Nanobody design against an Ideonella sakaiensis PDZ domain-containing protein

Target sequence: MGVDTGLLVAQASGPAAAAGISQGDVLLSINGAPAGNIDEVRAAVAKADKTVAVLIWRDGNKIFVPVRLG

Starting nanobody: QVQLVESGGGLVQAGGSLRLSCAASGNISNIHVVGWYRQTPGSQRELVATIRARNGNLAGNTNYVDSVKGRFTISGDNAKNTVYLQMSSLKPEDTAVYYCNLLDKPSGTNEIKSYWGQGTQVTVSS

Predicted starting complex, target first:
């Protein structure tokens, strides 16, 4: 499955890097909500508690990554 | 504003070879990844191969679905804004419409833009 919209991960650090997200990944969704721009990312993170379910695209594969916030 | 045109498909005997081309034109900023996908009637479009851009060139990491490893090769020619899929040892199960996908990163944003071509038919007969 290809990518229609998404946010390029230019640099990964902190919780994202600890969860295995890296530069070059494309962020598709957070907790099932679209995450194709920074405002959508902020909105999804603001609604989350401890952990978010992040869907990334990496070299043709969609990968589900739980990321601990906190 | 980016146009992708696939070519090189056709009818070929099992065991044969084809080279698909994906020519990109238009207002391309920074290519991130180019990929080939394929689709049979009644199924979802599936990954075949991807190639990452590295330092502005289509020469970075490649990835292949297991069913084509060792038989297909993805490569790029930056001077022509073209990506190729060299297909060898073709099998009837490779029969599909093959689509090119380009992920572009416009300057000033990390919001990627995704473009698809119209597809080219590959038919492999026994």
């Amino acid at each position: 499955m290809g990518v229609d919209t998404g946010l390029l991960v230019a640099q990964a650090s902190g919780p994202a890097a600890a969860a295995g997200i890296s530069q070059g990944d494309v962020l598709l969704s957070i907790n099932g909500a679209p995450a194709g721009n920074i405002d959508e990312v902020r909105a999804a993170v603001a609604k989350a508690d401890k952990t978010v379910a992040v869907l990334i695209w990496r070299d043709g594969n969609k990968i589900f990554v739980p990321v601990r916030l906190g | 504003q980016v146009q992708l045109v696939e070519s090189g498909g056709g009818l070929v005997q099992a065991g044969g070879s084809l080279r698909l081309s994906c020519a990109a034109s238009g207002n391309i900023s920074n290519i991130h990844v180019v990929g080939w996908y394929r689709q049979t009637p009644g199924s979802q479009r599936e990954l075949v191969a991807t190639i990452r851009a590295r330092n502005g060139n289509l020469a970075g990491n490649t990835n292949y679905v297991d069913s084509v490893k060792g038989r297909f090769t993805i490569s790029g020619d930056n001077a022509k804004n073209t990506v190729y899929l060299q297909m060898s040892s073709l099998k009837p199960e490779d029969t599909a419409v093959y689509y090119c996908n380009l992920l572009d990163k416009p300057s000033g944003t990390n919001e990627i833009k995704s473009y698809w071509g119209q597809g080219t038919q590959v038919t492999v007969s026994s």

The site spanned the target's N-terminal stretch through Leu8, with Gly24, Val26, Asn37 and the turn from Trp57 to Gly60. Numbering is sequential along each chain, not an antibody scheme. All structures and outcomes came from a prediction model, and real binding may differ. Swaps were made in the nanobody, and each design was compared with the template, the best sequence so far.

The first design was T50S+N101R+S114V. CDR2 Thr50 had hydrogen-bonded to target Asp59, while in CDR3, Asn101 grazed target Val3 and Ser114 bonded to its backbone. Predicted binding was far weaker. No reliable complex emerged, and the cause could not be assigned to one swap.

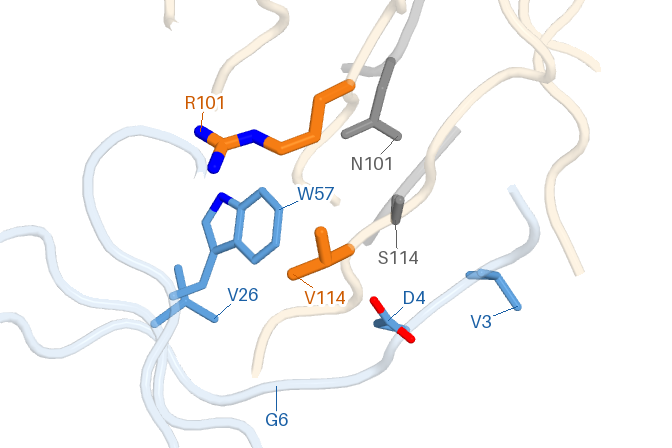
S114V and N101R near target Val3, Asp4 and Trp57, with old side chains gray, new ones orange and target residues blue. Only one of the repeated predictions is pictured each time, with dashes for its possible hydrogen bonds; a bond that most other predictions lack is treated as absent in the text.

V33P+S114G replaced CDR1 Val33, which lay against target Trp57, along with Ser114. The design ranked much lower, with no settled pose. Proline and glycine both tend to destabilize strands, which may have contributed.

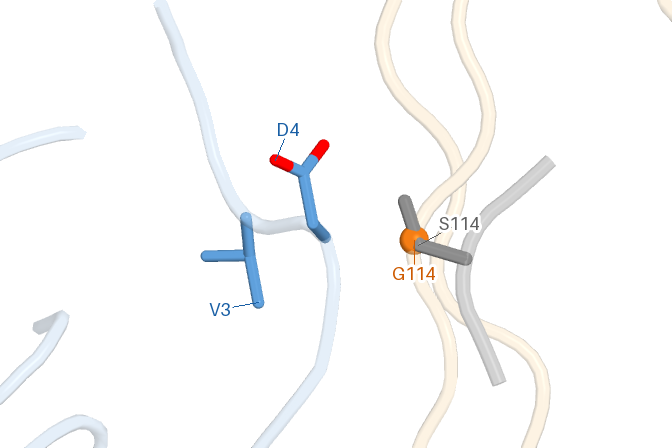
S114G beside target Val3 and Asp4.

In L103P+N110L, both swaps fell in CDR3. Leu103 had touched target Val3 and Trp57, and Asn110 paired backbones with target Leu8. The predicted effect was strongly negative and the placement uncertain. Proline may have distorted the loop's base.

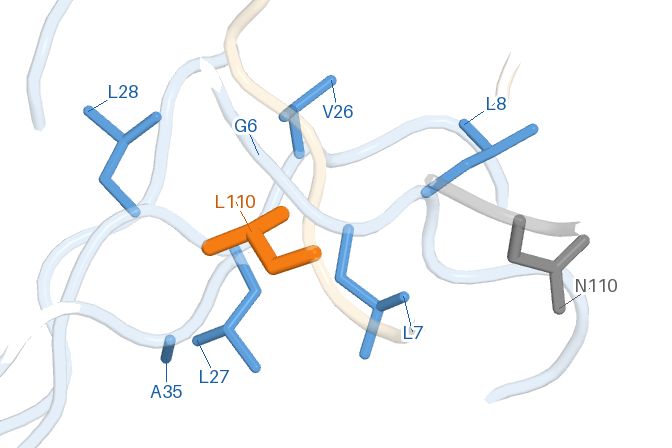
N110L, overlaid on the template pose, near target Leu7, Leu8 and Val26.

R52E+L103Y+N110F changed those two positions and CDR2 Arg52, the salt-bridge partner of target Asp59. This was predicted to diminish binding sharply. The model found no convincing arrangement, and repulsion between glutamate and Asp59 was one plausible cause.

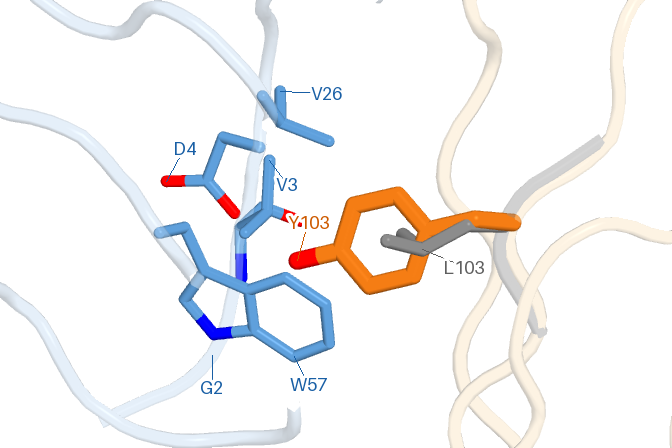
L103Y, overlaid on the template pose, near target Val3, Val26 and Trp57.

K105F+N110G+S114K altered CDR3 Lys105 and Asn110, both against target Leu8, and Ser114, against target Asp4. It ranked far below the template and did not dock reliably. Glycine may have loosened the backbone pairing.

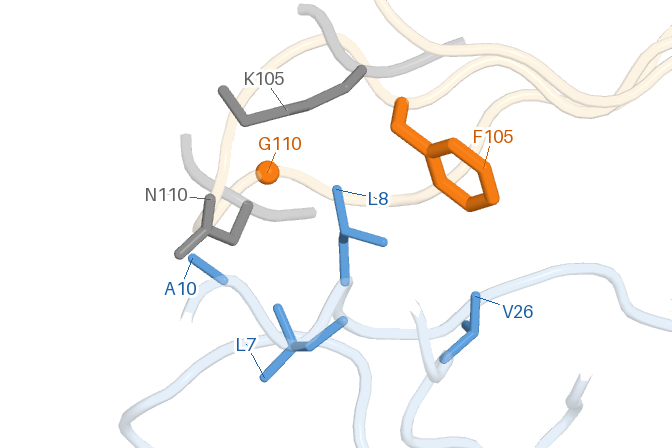
N110G and K105F around target Leu7, Leu8 and Ala10.

K105R+N110I+I112R revisited the Leu8 contacts and replaced CDR3 Ile112, which paired backbones with target Gly6 and nestled against target Leu8 and Val26. Predicted binding fell steeply, leaving no clear pose. Arginine probably suited that nonpolar patch poorly.

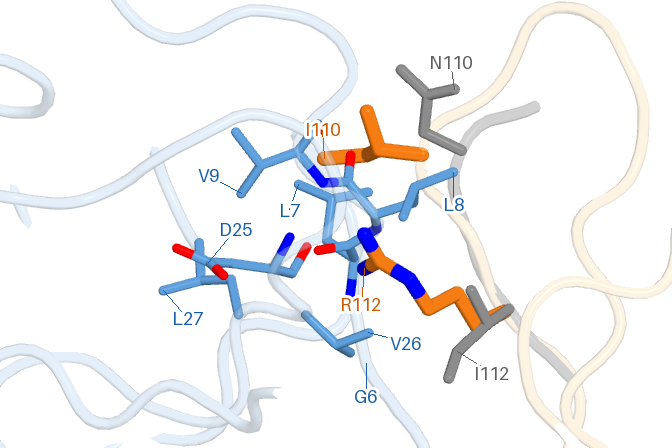
I112R and N110I, overlaid on the template pose, near target Gly6, Leu8 and Val26.

L103Y+S114G changed two residues that contacted target Val3. The predicted effect was heavily negative, again without a dependable complex. Burying tyrosine's hydroxyl or making the strand more flexible could each have been costly.

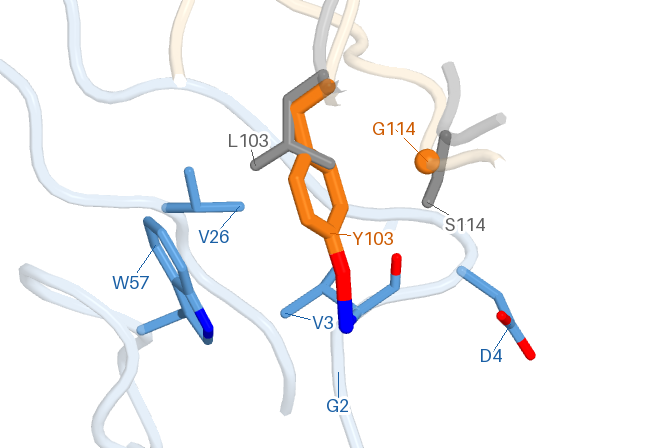
L103Y and S114G near target Val3, Asp4 and Trp57.

L103F+P106L+S114V changed the same pair plus CDR3 Pro106, which had no consistent target contact. Predicted binding was far stronger, and this became the template. Phe103 lay against target Val26 and Trp57, Val114 paired backbones with target Asp4, and Leu106 still made no lasting contact. Binder His32 lost target Gly24, and binder Trp116 lost target Gly2. The ring probably filled a hydrophobic patch while valine favored an extended strand, though no swap was isolated. S114V had also appeared in the first design, so it was no guarantee of a gain.

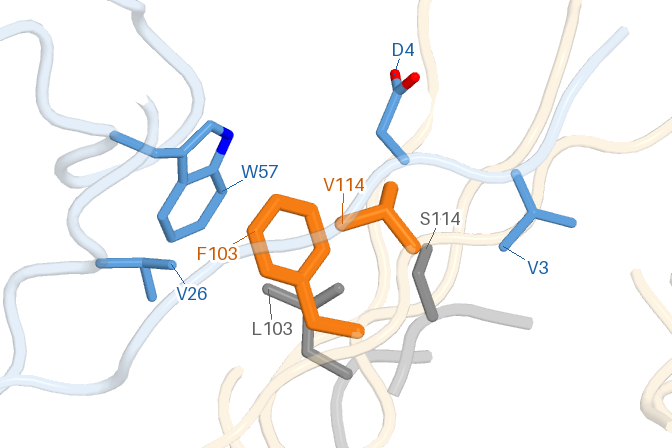
S114V and L103F with target Val3, Asp4, Val26 and Trp57.

F103I+I112L+Y115Q replaced both hydrophobic CDR3 residues on target Val26, plus Tyr115, which rested on target Val3. It ranked far lower than the new template, with an unresolved pose. Nonpolar character alone may have been insufficient without the matching shape.

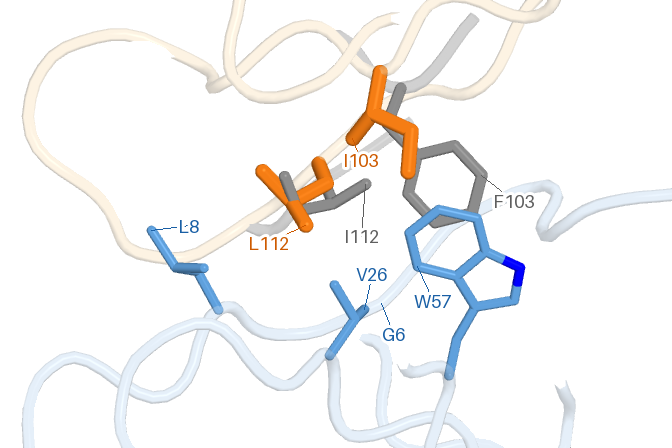
I112L and F103I near target Leu8, Val26 and Trp57.

K105I+V114H exchanged the lysine on target Leu8 and the valine paired with target Asp4. The pair was predicted to diminish binding greatly. No trustworthy contacts remained to explain why.

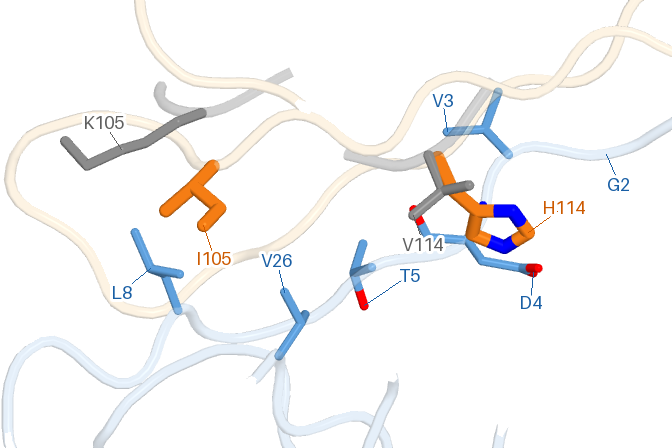
K105I and V114H, overlaid on the template pose, near target Asp4, Thr5 and Leu8.

E111G+I112N changed CDR3 Glu111, which touched target Asn37, and Ile112 on the Leu8 and Val26 patch. Predicted binding was much weaker and the docking uncertain. Asparagine likely covered those hydrophobic target side chains poorly.

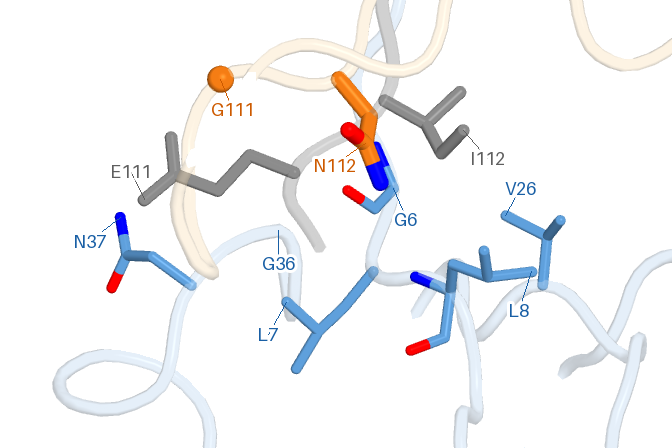
I112N and E111G, overlaid on the template pose, near target Leu8, Val26 and Asn37.

F103V+E111H+K113L replaced the ring on target Trp57, the glutamate by target Asn37, and CDR3 Lys113, which touched target Val3. The design dropped far down the ranking, lacking a credible pose. Valine may have been too small to replace the ring.

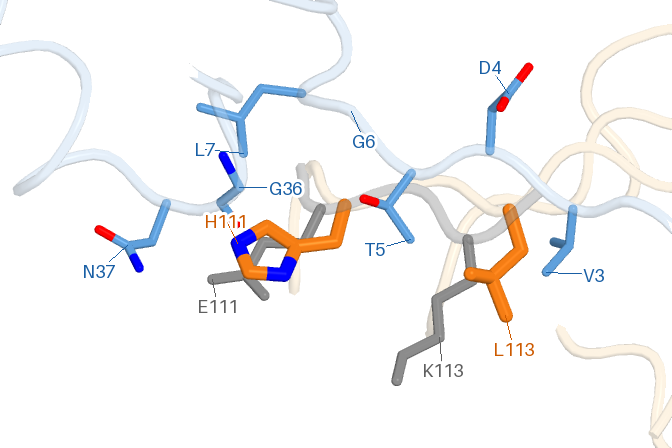
E111H and K113L near target Val3, Thr5 and Asn37.

K105Y+V114S changed the lysine against target Leu8 and restored serine opposite target Asp4. The predicted effect was strongly negative. Yet a pose held: Tyr105 touched Leu8, and Ser114 kept the backbone pairing, added a hydrogen bond to Asp4 and reached target Thr5. Binder Asn63 gained packing against target Asp59, while binder Tyr37 lost target Gly60. These contacts did not explain the drop, though serine's lower strand preference might have mattered.

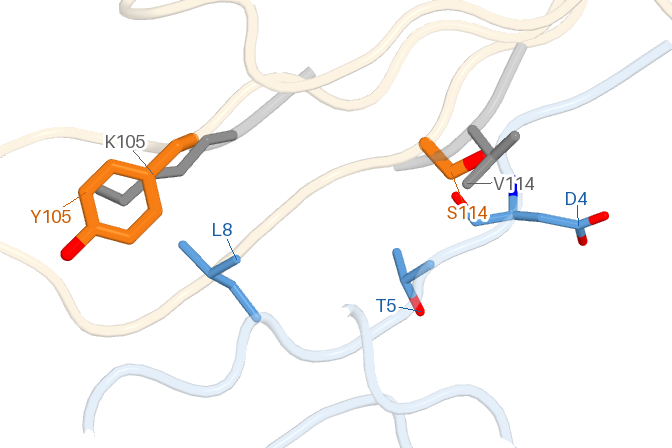
V114S and K105Y with target Asp4, Thr5 and Leu8.

I112F+Y115V swapped the isoleucine over target Gly6 and the tyrosine on target Val3. Predicted binding weakened markedly, with no well-defined complex. Phenylalanine may have crowded a space that fitted isoleucine.

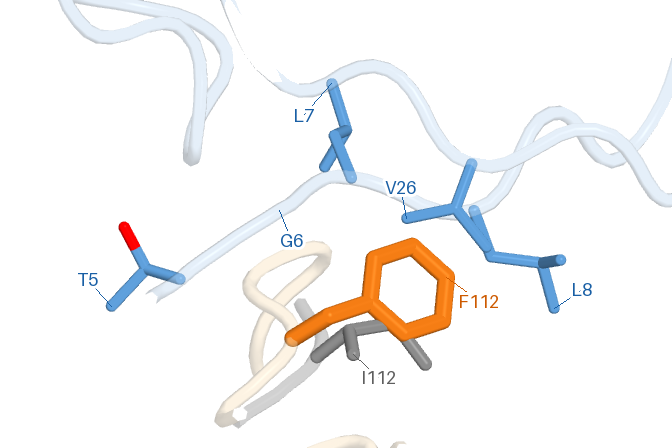
I112F, overlaid on the template pose, near target Gly6, Leu8 and Val26.

H32D+E111S changed CDR1 His32, which touched target Leu8, and Glu111 beside target Asn37. It ranked well below the template and could not be placed with confidence. A carboxylate next to leucine was a possible liability.

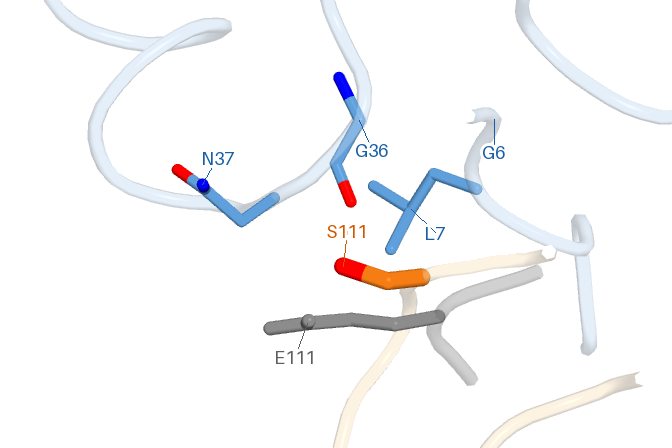
E111S, overlaid on the template pose, near target Gly36 and Asn37.

V33I+F103E+Y115R altered both residues on target Trp57 and the tyrosine on target Val3. These swaps were predicted to diminish binding severely. The pose was unreliable, plausibly because charges had replaced rings on nonpolar surfaces.

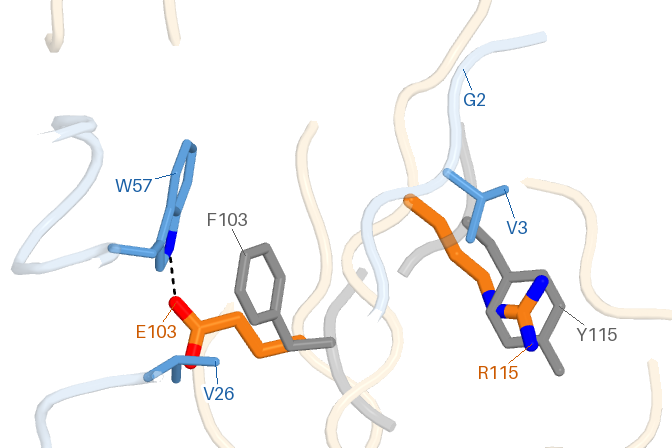
F103E and Y115R near target Val3, Val26 and Trp57.

H32Y+E111T replaced the histidine on target Leu8 and the glutamate on target Asn37. This was predicted to boost binding, and both swaps were kept. Tyr32 covered target Leu8 and Val26 and hydrogen-bonded to the target's Gly24 backbone. Thr111 bonded to the backbone of target Gly36, and binder Lys113 gained contact with target Thr5. The larger ring and short hydroxyl side chain probably fitted these surfaces better, but their contributions were not separated.

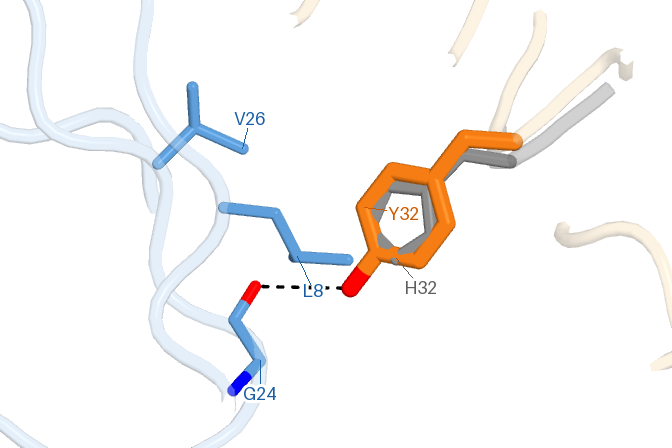
H32Y with target Leu8, Gly24 and Val26.

The best design overall carried H32Y+L103F+P106L+E111T+S114V. It ranked far above the starting nanobody, and its predicted interface was of moderate confidence.

Final sequence: QVQLVESGGGLVQAGGSLRLSCAASGNISNIYVVGWYRQTPGSQRELVATIRARNGNLAGNTNYVDSVKGRFTISGDNAKNTVYLQMSSLKPEDTAVYYCNLFDKLSGTNTIKVYWGQGTQVTVSS

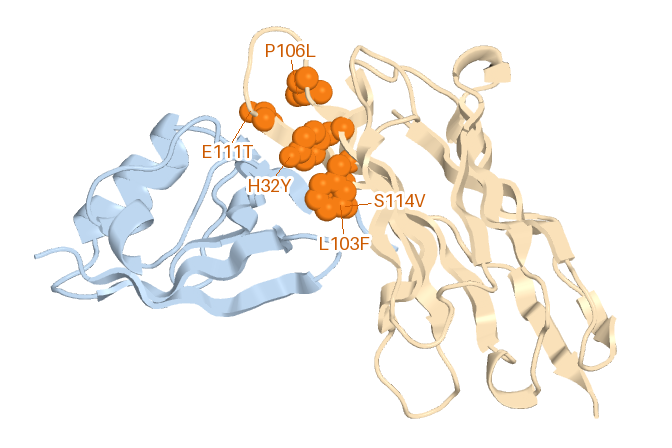
The final complex, with the target pale blue, the nanobody pale orange and the changed side chains as orange spheres.

For this target, the predictions favored a CDR3 running as a strand alongside the N-terminal stretch, with binder Asn110, Ile112 and Val114 pairing backbones with target Leu8, Gly6 and Asp4. They also favored close hydrophobic cover of target Leu8, Val26 and Trp57: isoleucine at binder position 112, phenylalanine at 103, valine at 33, and tyrosine at 32, which could also bond to target Gly24. Around that core, the preferred design had threonine at 111 for target Gly36, lysine at 105 against target Leu8, tyrosine at 115 on target Val3, and positively charged Arg52 opposite target Asp59.

The predictions disfavored charged or small polar side chains on the hydrophobic patch, glycine or proline at the contacting strand positions, and a negative charge facing Asp59. Every design that replaced binder Lys105, Asn110, Ile112 or Tyr115 ranked far lower. Because swaps always came in groups, these preferences remain inferences about individual positions.